Researcher: The surface in question is a patch of helices, strands and loops on the Arabidopsis thaliana exosome complex component RRP4 homolog, and the binder is a nanobody.

Target: MVMRKLQLPLSQTQKVRFERAIERLQSLSSSANSDASVIVTDSIPVNHDDAFLKGHGTSEVDGELLATVCGVVERVDKLVYVRTLRARYKPEVGDIVVGRVIEVAQKRWRVELNFNQDGVLMLSSMNMPDGIQRRRTSVDELNMRNIFVEHDVVCAEVRNFQHDGSLQLQARSQKYGKLEKGQLLKVDPYLVKRSKHHFHYVESLGIDLIIGCNGFIWVGEHVEVRDPMAIDDQKDEEMISSSSTGKEQSHIPLETRQTICRIGNAIRVLSNLGFTVTLEVIMETVNLSNSKNIDIHDMLGSEFHVVVAENEAERRRTKRKK

Starting nanobody: QVQLVESGGGLVQAGGSLRLSCAASGFTFSEYGMAWFRRAPGKEREFVAAITWSGDSTFYTDSVKGRFTISRDHAKNTVSLQMNSLRPEDTAVYYCAAQSYWLEDYSEYDYWGQGTRVTVSA

Modelled complex:
């Protein structure tokens, strides 16, 4: 078996520990009645009495069919193959997505979503900043850059597919819109499961976490509920966003920035290892980094990847015994 | 004592290239995102390029995309800006800046260099 290439320098001791953790995960995966998801070296169940055809991302070793890439096992007649971990987002209507604005066009924004084509957010498909439901005017079209510009991160919902196959987005709820003062993490869509809860508030840390169905994940400072009294205080408009000074400042406490970066690095490590990314697993990974006294930038190093793999193997073993 | 020292500026003909460098000292370089800003005569300082503290992501203002490349070297504690296909509009004083724990749309920078002048003649 060819050793999985993580592009990390591993010491001999780290290699042994990592290989042991991967073997444990493989054992747990092959004994589970799992869905089609696999990681490298997972056994892919096949009926050895029947003929089957080995496809992309599979290899036969010692009479077992093994995944050679991370991804989703697909079966077409007798053909068994793995669609890679880097598979593009497969949209469904109603999906919560996170994306980056790549163009301000006439009456619309184009949004990168890791799909074959861009997402399209029509000016008519969002709440105006003033909150008033009204027809969009020529003035609104001229002022679109006051709403979103290139590189802005936005949260939206998949409304429909356009005739040319592009995604029509909508942002008609207060929970959608521009995301600021955080990080955008991009993981393969396979690592995110659709659920009823894609918006998370981690109250103890003051952090919002948005897990997009497209594998784009936002981690940022919690956005406070808008104070109605602050809206009415227009005499010093820049000051209504702060209760502290007479000067508008857009700064984030160092502790909060560190927390955002630590959560972001936890997501990066989980993505590198090919693990499903959920709030529970993210927070456990963050807690693990703190308990091991690992600095934020060291989280991307070889030792922490090994520690996370070991922890996930133990976590799955414990869950099976329930 | 924190220092950011830019170098590599100078006079160049339109279409030419320059490489700016910024040497950082006095802080843990690997914990900071790095950026280049520029100020043209009579104008406000504007963002040019940024690189995250890990080096995983880079960002550019639209007018320099495809022409400028930001990079960092953790071993030498330097950030560089490779500027190709220079235009007279690129004439400015270029500043190196550092921000702890880079965040999207967070524009406050903790440390600034003194700047290096770039002049692009027609």
């Amino acid at each position: 078996m060819v050793m999985r290439k993580l592009q990390l320098p591993l010491s001999q001791t780290q290699k042994v520990r990592f290989e042991r953790a991967i073997e444990r995960l493989q054992s747990l995966s092959s004994s589970a009645n799992s869905d089609a998801s696999v990681i490298v070296t997972d056994s892919i169940p096949v009926n050895h009495d029947d003929a089957f055809l080995k496809g992309h991302g599979t290899s036969e070793v010692d009479g077992e069919l093994l995944a050679t890439v991370c991804g989703v096992v697909e079966r077409v007649d007798k053909l068994v193959y793995v669609r890679t971990l880097r598979a593009r987002y497969k949209p469904e209507v109603g999906d919560i997505v996170v994306g980056r604005v790549i163009e301000v066009a006439q009456k619309r924004w184009r949004v990168e979503l890791n799909f074959n084509q861009d997402g399209v957010l029509m000016l008519s498909s969002m709440n105006m900043p003033d909150g008033i439901q009204r027809r969009r005017t020529s003035v609104d079209e001229l002022n679109m850059r006051n709403i979103f510009v290139e590189h802005d991160v936005v949260c939206a919902e998949v409304r429909n597919f356009q005739h040319d196959g592009s995604l029509q987005l909508q942002a008609r709820s207060q929970k959608y819109g521009k995301l600021e003062k955080g990080q955008l993490l991009k993981v393969d869509p396979y690592l995110v499961k659709r659920s009823k809860h894609h918006f998370h508030y981690v109250e103890s840390l003051g952090i919002d976490l948005i897990i997009g169905c497209n594998g784009f994940i936002w981690v940022g400072e919690h956005v406070e509920v808008r104070d109605p009294m602050a809206i009415d205080d227009q005499k010093d408009e820049e000051m209504i966003s702060s209760s502290s000074t007479g000067k508008e400042q857009s700064h984030i406490p160092l502790e909060t920035r560190q927390t955002i970066c630590r959560i972001g690095n936890a997501i990066r490590v989980l993505s590198n290892l090919g693990f499903t990314v959920t709030l529970e697993v993210i927070m456990e990974t963050v807690n693990l980094s703190n308990s091991k006294n690992i600095d934020i930038h060291d989280m991307l190093g070889s030792e922490f990847h090994v520690v996370v793999a070991e922890n996930e193997a133990e976590r799955r073993r414990t869950k099976r015994k329930k | 004592q924190v220092q950011l020292v830019e170098s590599g500026g100078g006079l160049v003909q339109a279409g030419g290239s320059l490489r700016l460098s910024c040497a950082a000292s006095g802080f843990t370089f690997s914990e900071y995102g790095m950026a280049w800003f520029r100020r043209a005569p009579g104008k406000e300082r504007e963002f040019v390029a940024a690189i995250t503290w890990s080096g995983d992501s880079t960002f550019y203002t639209d007018s320099v995309k495809g022409r400028f490349t930001i990079s960092r070297d953790h071993a030498k504690n330097t950030v560089s800006l490779q500027m190709n296909s220079l235009r007279p509009e690129d004439t400015a004083v270029y500043y190196c800046a550092a921000q702890s724990y880079w965040l999207e749309d967070y524009s406050e920078y903790d440390y600034w260099g003194q700047g290096t002048r770039v002049t692009v003649s027609a």

Modeller: All structures and binding outcomes here are computed estimates, and none has been measured. Numbering is sequential along each chain rather than by an antibody scheme. Replacements are always in the binder, while Arg100 and all residues numbered above 122 belong to the target.

Researcher: Does Glu31Tyr/Glu104Phe impair binding of the starting nanobody?

Modeller: No, predicted binding stays equally poor. Exchanging acids for aromatic rings in CDR1 and CDR3 leaves the nanobody, as before, without a reliable placement on the target. The start remains the running best.

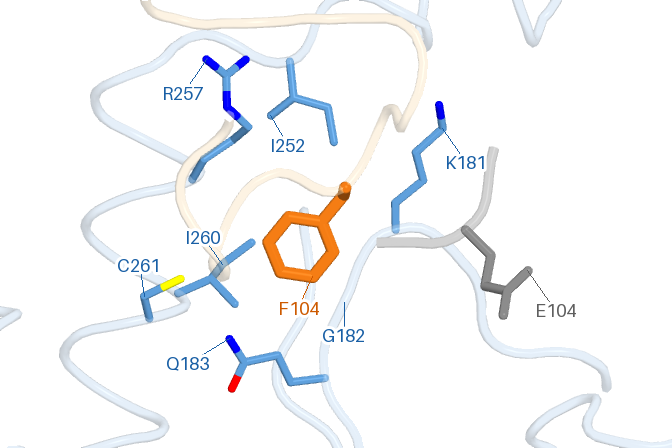
Glu104Phe near target Gly182, Ile252 and Arg257, with the old binder overlaid on the new pose, the old side chain gray, the new orange and target residues blue. Each close-up shows one of several predicted models, with close polar atoms joined by dashes; the text follows the consensus of the predictions, so the two can differ.

Researcher: Would Phe27Arg/Glu31Tyr/Trp102Tyr help or hurt the interaction?

Modeller: Help, and greatly, in the prediction. A defined pose appears: in CDR1, Arg27 forms a salt bridge with target Asp295 and Tyr31 rests against Leu300, while Tyr102 in CDR3 makes a backbone hydrogen bond to Gln183. No single replacement can take the credit, and all three enter the running best.

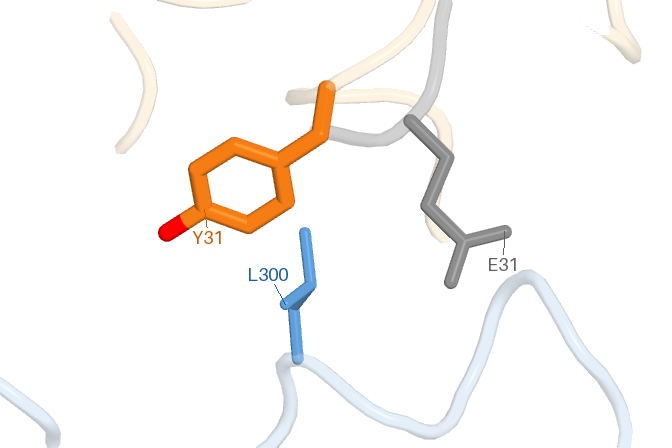
Glu31Tyr beside target Leu300, with the old binder overlaid on the new pose.

Researcher: Relative to the running best, would Ser57Glu/Tyr102Trp be expected to raise or lower binding?

Modeller: Raise it, most likely. Ser57 in CDR2 has no steady partner, whereas the longer, negative Glu57 bridges to target Arg100 and Lys186. The restored Trp102 keeps the backbone bond to Gln183 and also leans against that residue. Either could contribute, and both are kept.

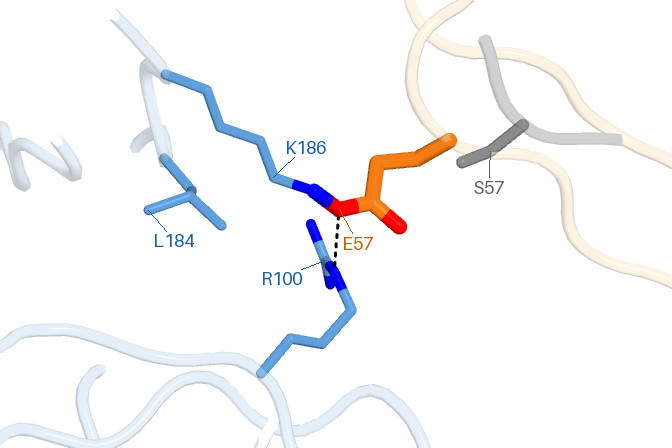
Ser57Glu with target Arg100, Leu184 and Lys186.

Researcher: I'm worried Asp105Gly might wreck binding. Should I be?

Modeller: Somewhat: predicted binding is probably worse. Glycine removes a CDR3 charge lying near the similarly negative target Glu180, and only grazes Lys247. Elsewhere, binder Glu57, Phe59 and Trp102 lose packing while Arg27 and Leu103 gain some, so the contacts give no clear explanation. The candidate is set aside.

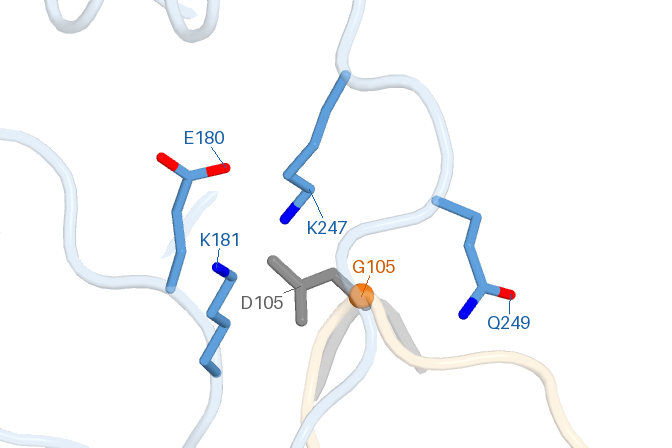
Asp105Gly with target Glu180, Lys181 and Lys247.

Researcher: Would Glu57Ser/Glu104Phe/Asp105Gly count as affinity maturation?

Modeller: No, modelled affinity stays about flat. The salt bridges from Glu57 and Glu104 go, although Ser57 hydrogen-bonds to target Arg100. Phe104 lies against the hydrophobic Val153, Leu184 and Trp218, as the glutamate does, and adds a backbone bond to Lys181. Gly105 makes little contact. Gains and losses may cancel, and the running best stands.

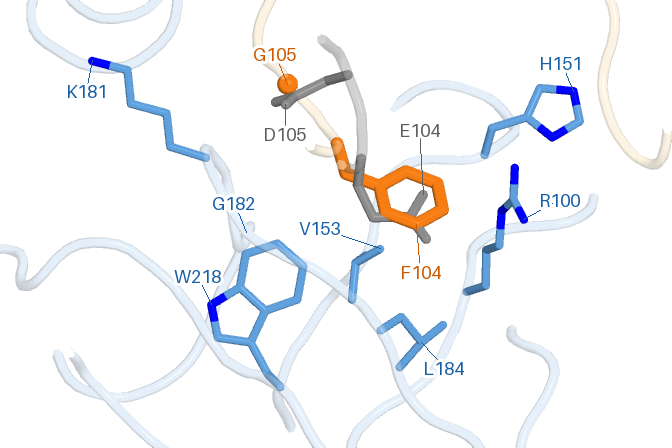
Glu104Phe/Asp105Gly with target Arg100, Val153, Leu184 and Trp218.

Researcher: Does Ser107Pro impair binding?

Modeller: No, it improves predicted binding. Ser107 in CDR3 has no lasting contact, but proline sits against target Ser250. Its ring also restricts the backbone, which may steady this version of the loop. Pro107 is carried forward.

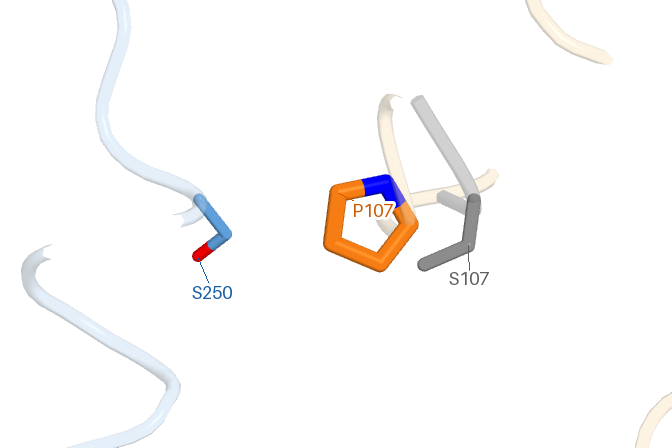
Ser107Pro beside target Ser250.

Researcher: Would Ser100Glu/Glu104Phe help or hurt?

Modeller: Neither, really, as computed. Binder Glu100 hydrogen-bonds to target His297, replacing the serine's backbone bond. Phe104 gives up the salt bridge to Arg100 for contact with Asp152 and Val153 and a backbone bond to Lys181, while Glu57 loses its bridge to Lys186. It looks like an even trade, and neither replacement is kept.

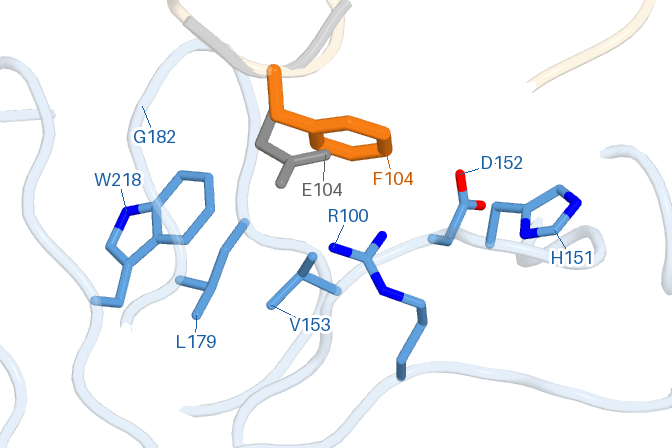
Glu104Phe with target Arg100, Asp152, Val153 and Trp218.

Researcher: Would Glu57Ser/Glu104Phe/Pro107Asp raise or lower binding relative to the running best?

Modeller: Lower it sharply, the prediction says. Phe104 finds packing, but both acids that pair with target Arg100 are gone, and Asp107 scarcely reaches Ser250. An earlier candidate tolerates losing those two acids, so suspicion falls on Asp107 or on the combination, which here retains Asp105 near target Glu180. The running best is unchanged.

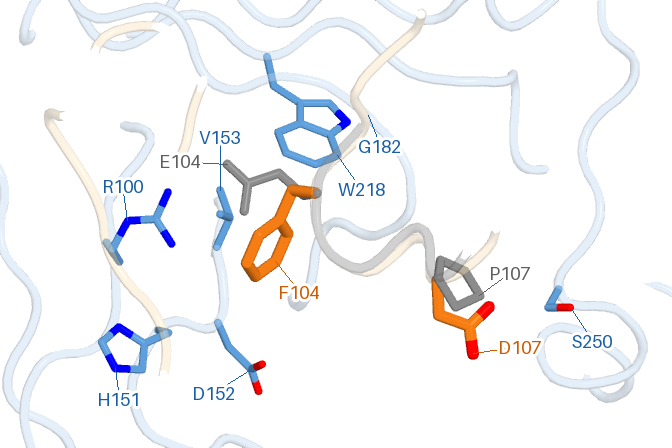
Glu104Phe/Pro107Asp with target Arg100, Val153, Trp218 and Ser250.

Researcher: Should I worry that Glu57Ser/Ser100Pro/Pro107Ser might wreck binding?

Modeller: Yes, binding is predicted to be far worse. The candidate has no dependable pose, so there are no new contacts to interpret. It alters three residues that touch the target: Glu57 at Arg100 and Lys186, Ser100 at His297, and Pro107 at Ser250. Blame cannot be divided among them, and none of the replacements is kept.

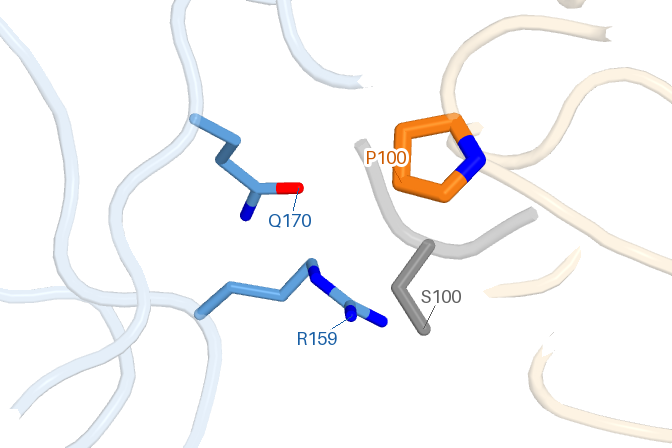
Ser100Pro with target Arg159 and Gln170, the old binder overlaid on the new pose.

Researcher: Would Glu57Ser alone be an affinity-maturing change?

Modeller: No, it slightly erodes predicted affinity. Serine loses the salt bridges to target Arg100 and Lys186 and finds nothing in return. Those bridges seem modestly useful, so their loss alone is unlikely to explain the two preceding large drops. Glu57 stays.

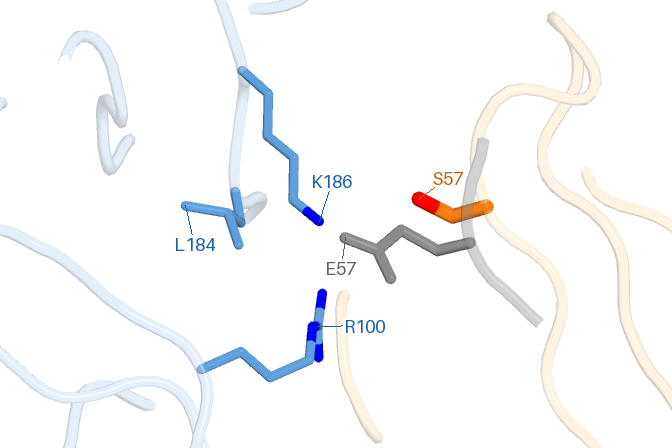
Glu57Ser with target Arg100, Leu184 and Lys186.

Researcher: Does Thr52Asp/Glu104Phe/Asp105Gly impair binding?

Modeller: No, modelled binding improves slightly. Phe104 trades the Arg100 salt bridge for packing against target His151, Asp152 and Val153, with backbone bonds to both Lys181 and Gly182. Gly105 removes an acid near Asp152, plausibly easing repulsion. Position 52 in CDR2 has no steady contact either way, while binder Tyr106 and Glu108 gain hydrogen bonds to Ile252 and His251, respectively. All three replacements join the running best.

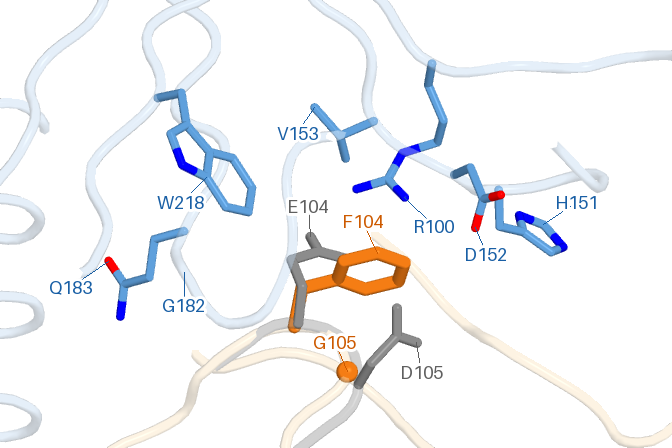
Glu104Phe/Asp105Gly with target His151, Asp152, Val153 and Gly182.

Researcher: Would Tyr31Phe/Trp53Tyr/Ser100Tyr/Phe104Ser help or hurt?

Modeller: Hurt, according to the prediction. Ser104 keeps the backbone bonds and touches target Trp218, but loses the ring's contacts with His151, Asp152 and Val153. Phe31 shifts from Leu300 to Ile296 and His297, Tyr53 hydrogen-bonds to Asn265 and Arg268, and Tyr100 meets Leu254. Binder Tyr32 and Tyr101, however, lose their packing against His297. The lost packing may outweigh the gains, and the candidate is dropped.

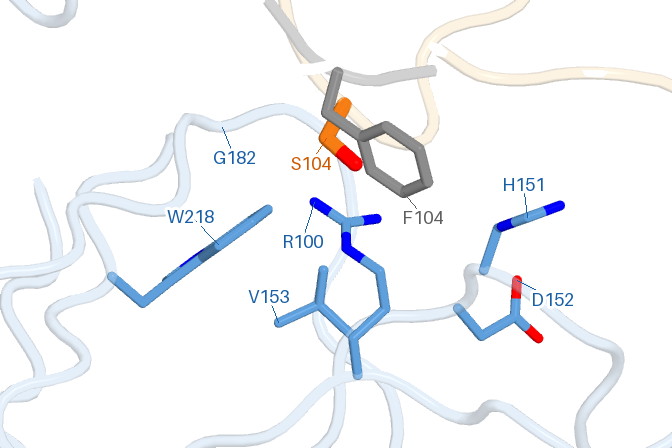
Phe104Ser with target His151, Asp152, Val153 and Trp218.

Researcher: Would Tyr32Ser/Trp53Phe/Tyr101Leu/Tyr106Leu be expected to raise or lower binding?

Modeller: Lower it, by a large predicted margin. Every side chain shrinks. Ser32 loses target His297, and Phe53 loses Leu300. Leu101 no longer reaches Leu254, Ile296 or His297 and lacks the hydrogen bond to Gln258, while Leu106 forfeits bonds to His251, Ile252 and Arg257. Tyrosine's broad ring and hydroxyl probably suit this surface, though no replacement is isolated here. The running best holds.

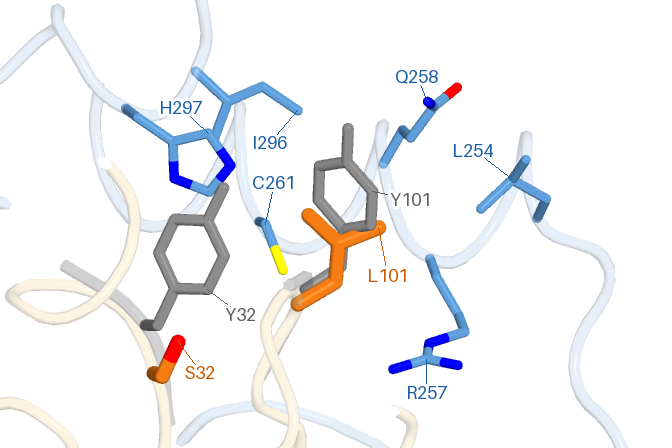
Tyr101Leu/Tyr32Ser with target Leu254, Arg257, Gln258 and His297.

Researcher: I'm worried about Trp53Asp/Phe59Tyr/Ser100Pro/Pro107Ser/Tyr111Ser. Should I be?

Modeller: No, it is predicted to enhance binding. The replaced residues' contacts hardly explain why. Asp53 loses target Arg268 and Leu300, Tyr59 loses Arg100 and His151, and positions 107 and 111 have no steady partner before or after. Pro100, though, makes its backbone bond to Arg257 instead of His297, and binder Tyr31 gains Cys261, Ile296 and a hydrogen bond to Asn265. The binder may be settling differently against the helices, and all five are kept. Ser100Pro/Pro107Ser also appears in the earlier candidate that loses its pose, so context seems to matter.

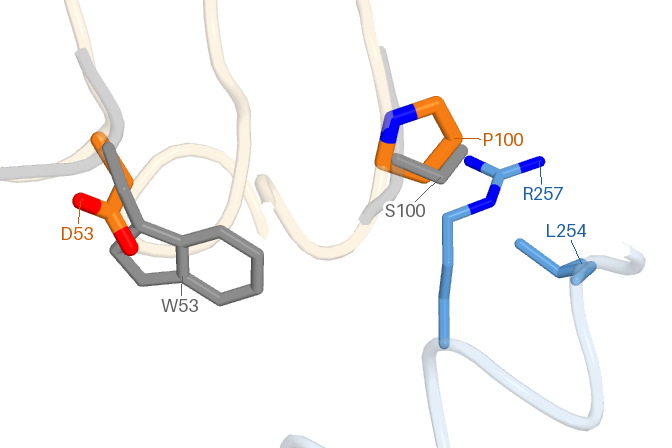
Trp53Asp/Ser100Pro with target Leu254 and Arg257, the old binder overlaid on the new pose.

Researcher: Would Glu57Tyr/Pro100Ala be considered affinity-maturing?

Modeller: Yes, it matures predicted affinity. Glu57 by now bridges only to target Arg100, whereas Tyr57 lies against Arg100 and His151 and hydrogen-bonds to Lys186. Nearby Tyr59 also gains His151, and Ala100 preserves the backbone bond to Arg257. A ring with a polar tip may cover this basic patch more fully, though alanine could contribute too. Both are kept.

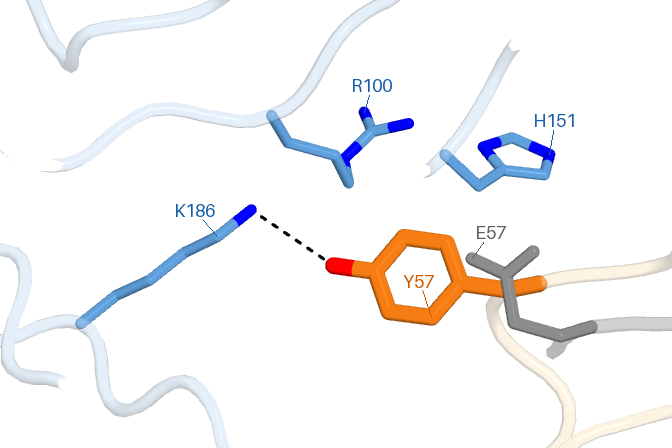
Glu57Tyr with target Arg100, His151 and Lys186.

Researcher: Which design is best overall?

Modeller: That last candidate, which has a confidently modelled interface and is predicted to bind far better than the start.

Its sequence: QVQLVESGGGLVQAGGSLRLSCAASGRTFSYYGMAWFRRAPGKEREFVAAIDDSGDYTYYTDSVKGRFTISRDHAKNTVSLQMNSLRPEDTAVYYCAAQAYWLFGYSEYDSWGQGTRVTVSA

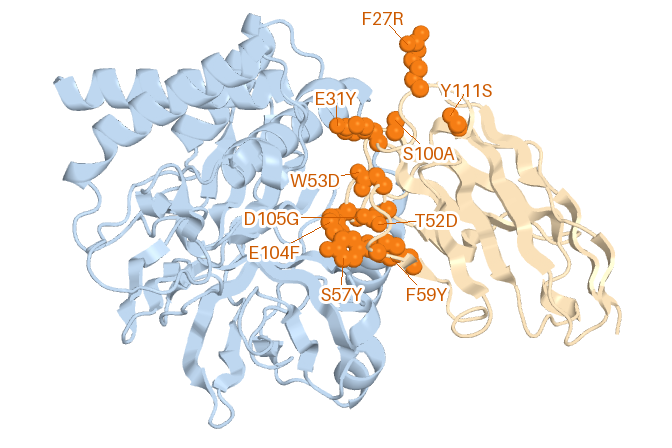
The whole final complex, with the target pale blue, the binder pale orange and side chains that differ from the start as orange spheres.

Researcher: What does this target want from a binder?

Modeller: The predictions favor an aromatic CDR3 at the center. Tyr101 spreads over target Leu254, Arg257, Gln258, Cys261 and His297, and Tyr106 combines packing and hydrogen bonds around His251 and Ile252. Leu103 fits against Lys181 and Ile260, while Phe104 covers Val153, Leu184 and Trp218 and pairs its backbone with Lys181 and Gly182. That phenylalanine comes out ahead only alongside Asp52 and Gly105, and glutamate is a close alternative. Target Arg257 also takes a backbone bond from Ala100 and a salt bridge from Asp110.

On the flanks, they favor tyrosine at binder position 31, against Cys261, Asn265 and His297, and at 57, against Arg100, His151 and Lys186. They disfavor serine in place of glutamate at 57, the combination that puts aspartate at 107, and combinations that shrink the aromatic residues at 101, 104 or 106.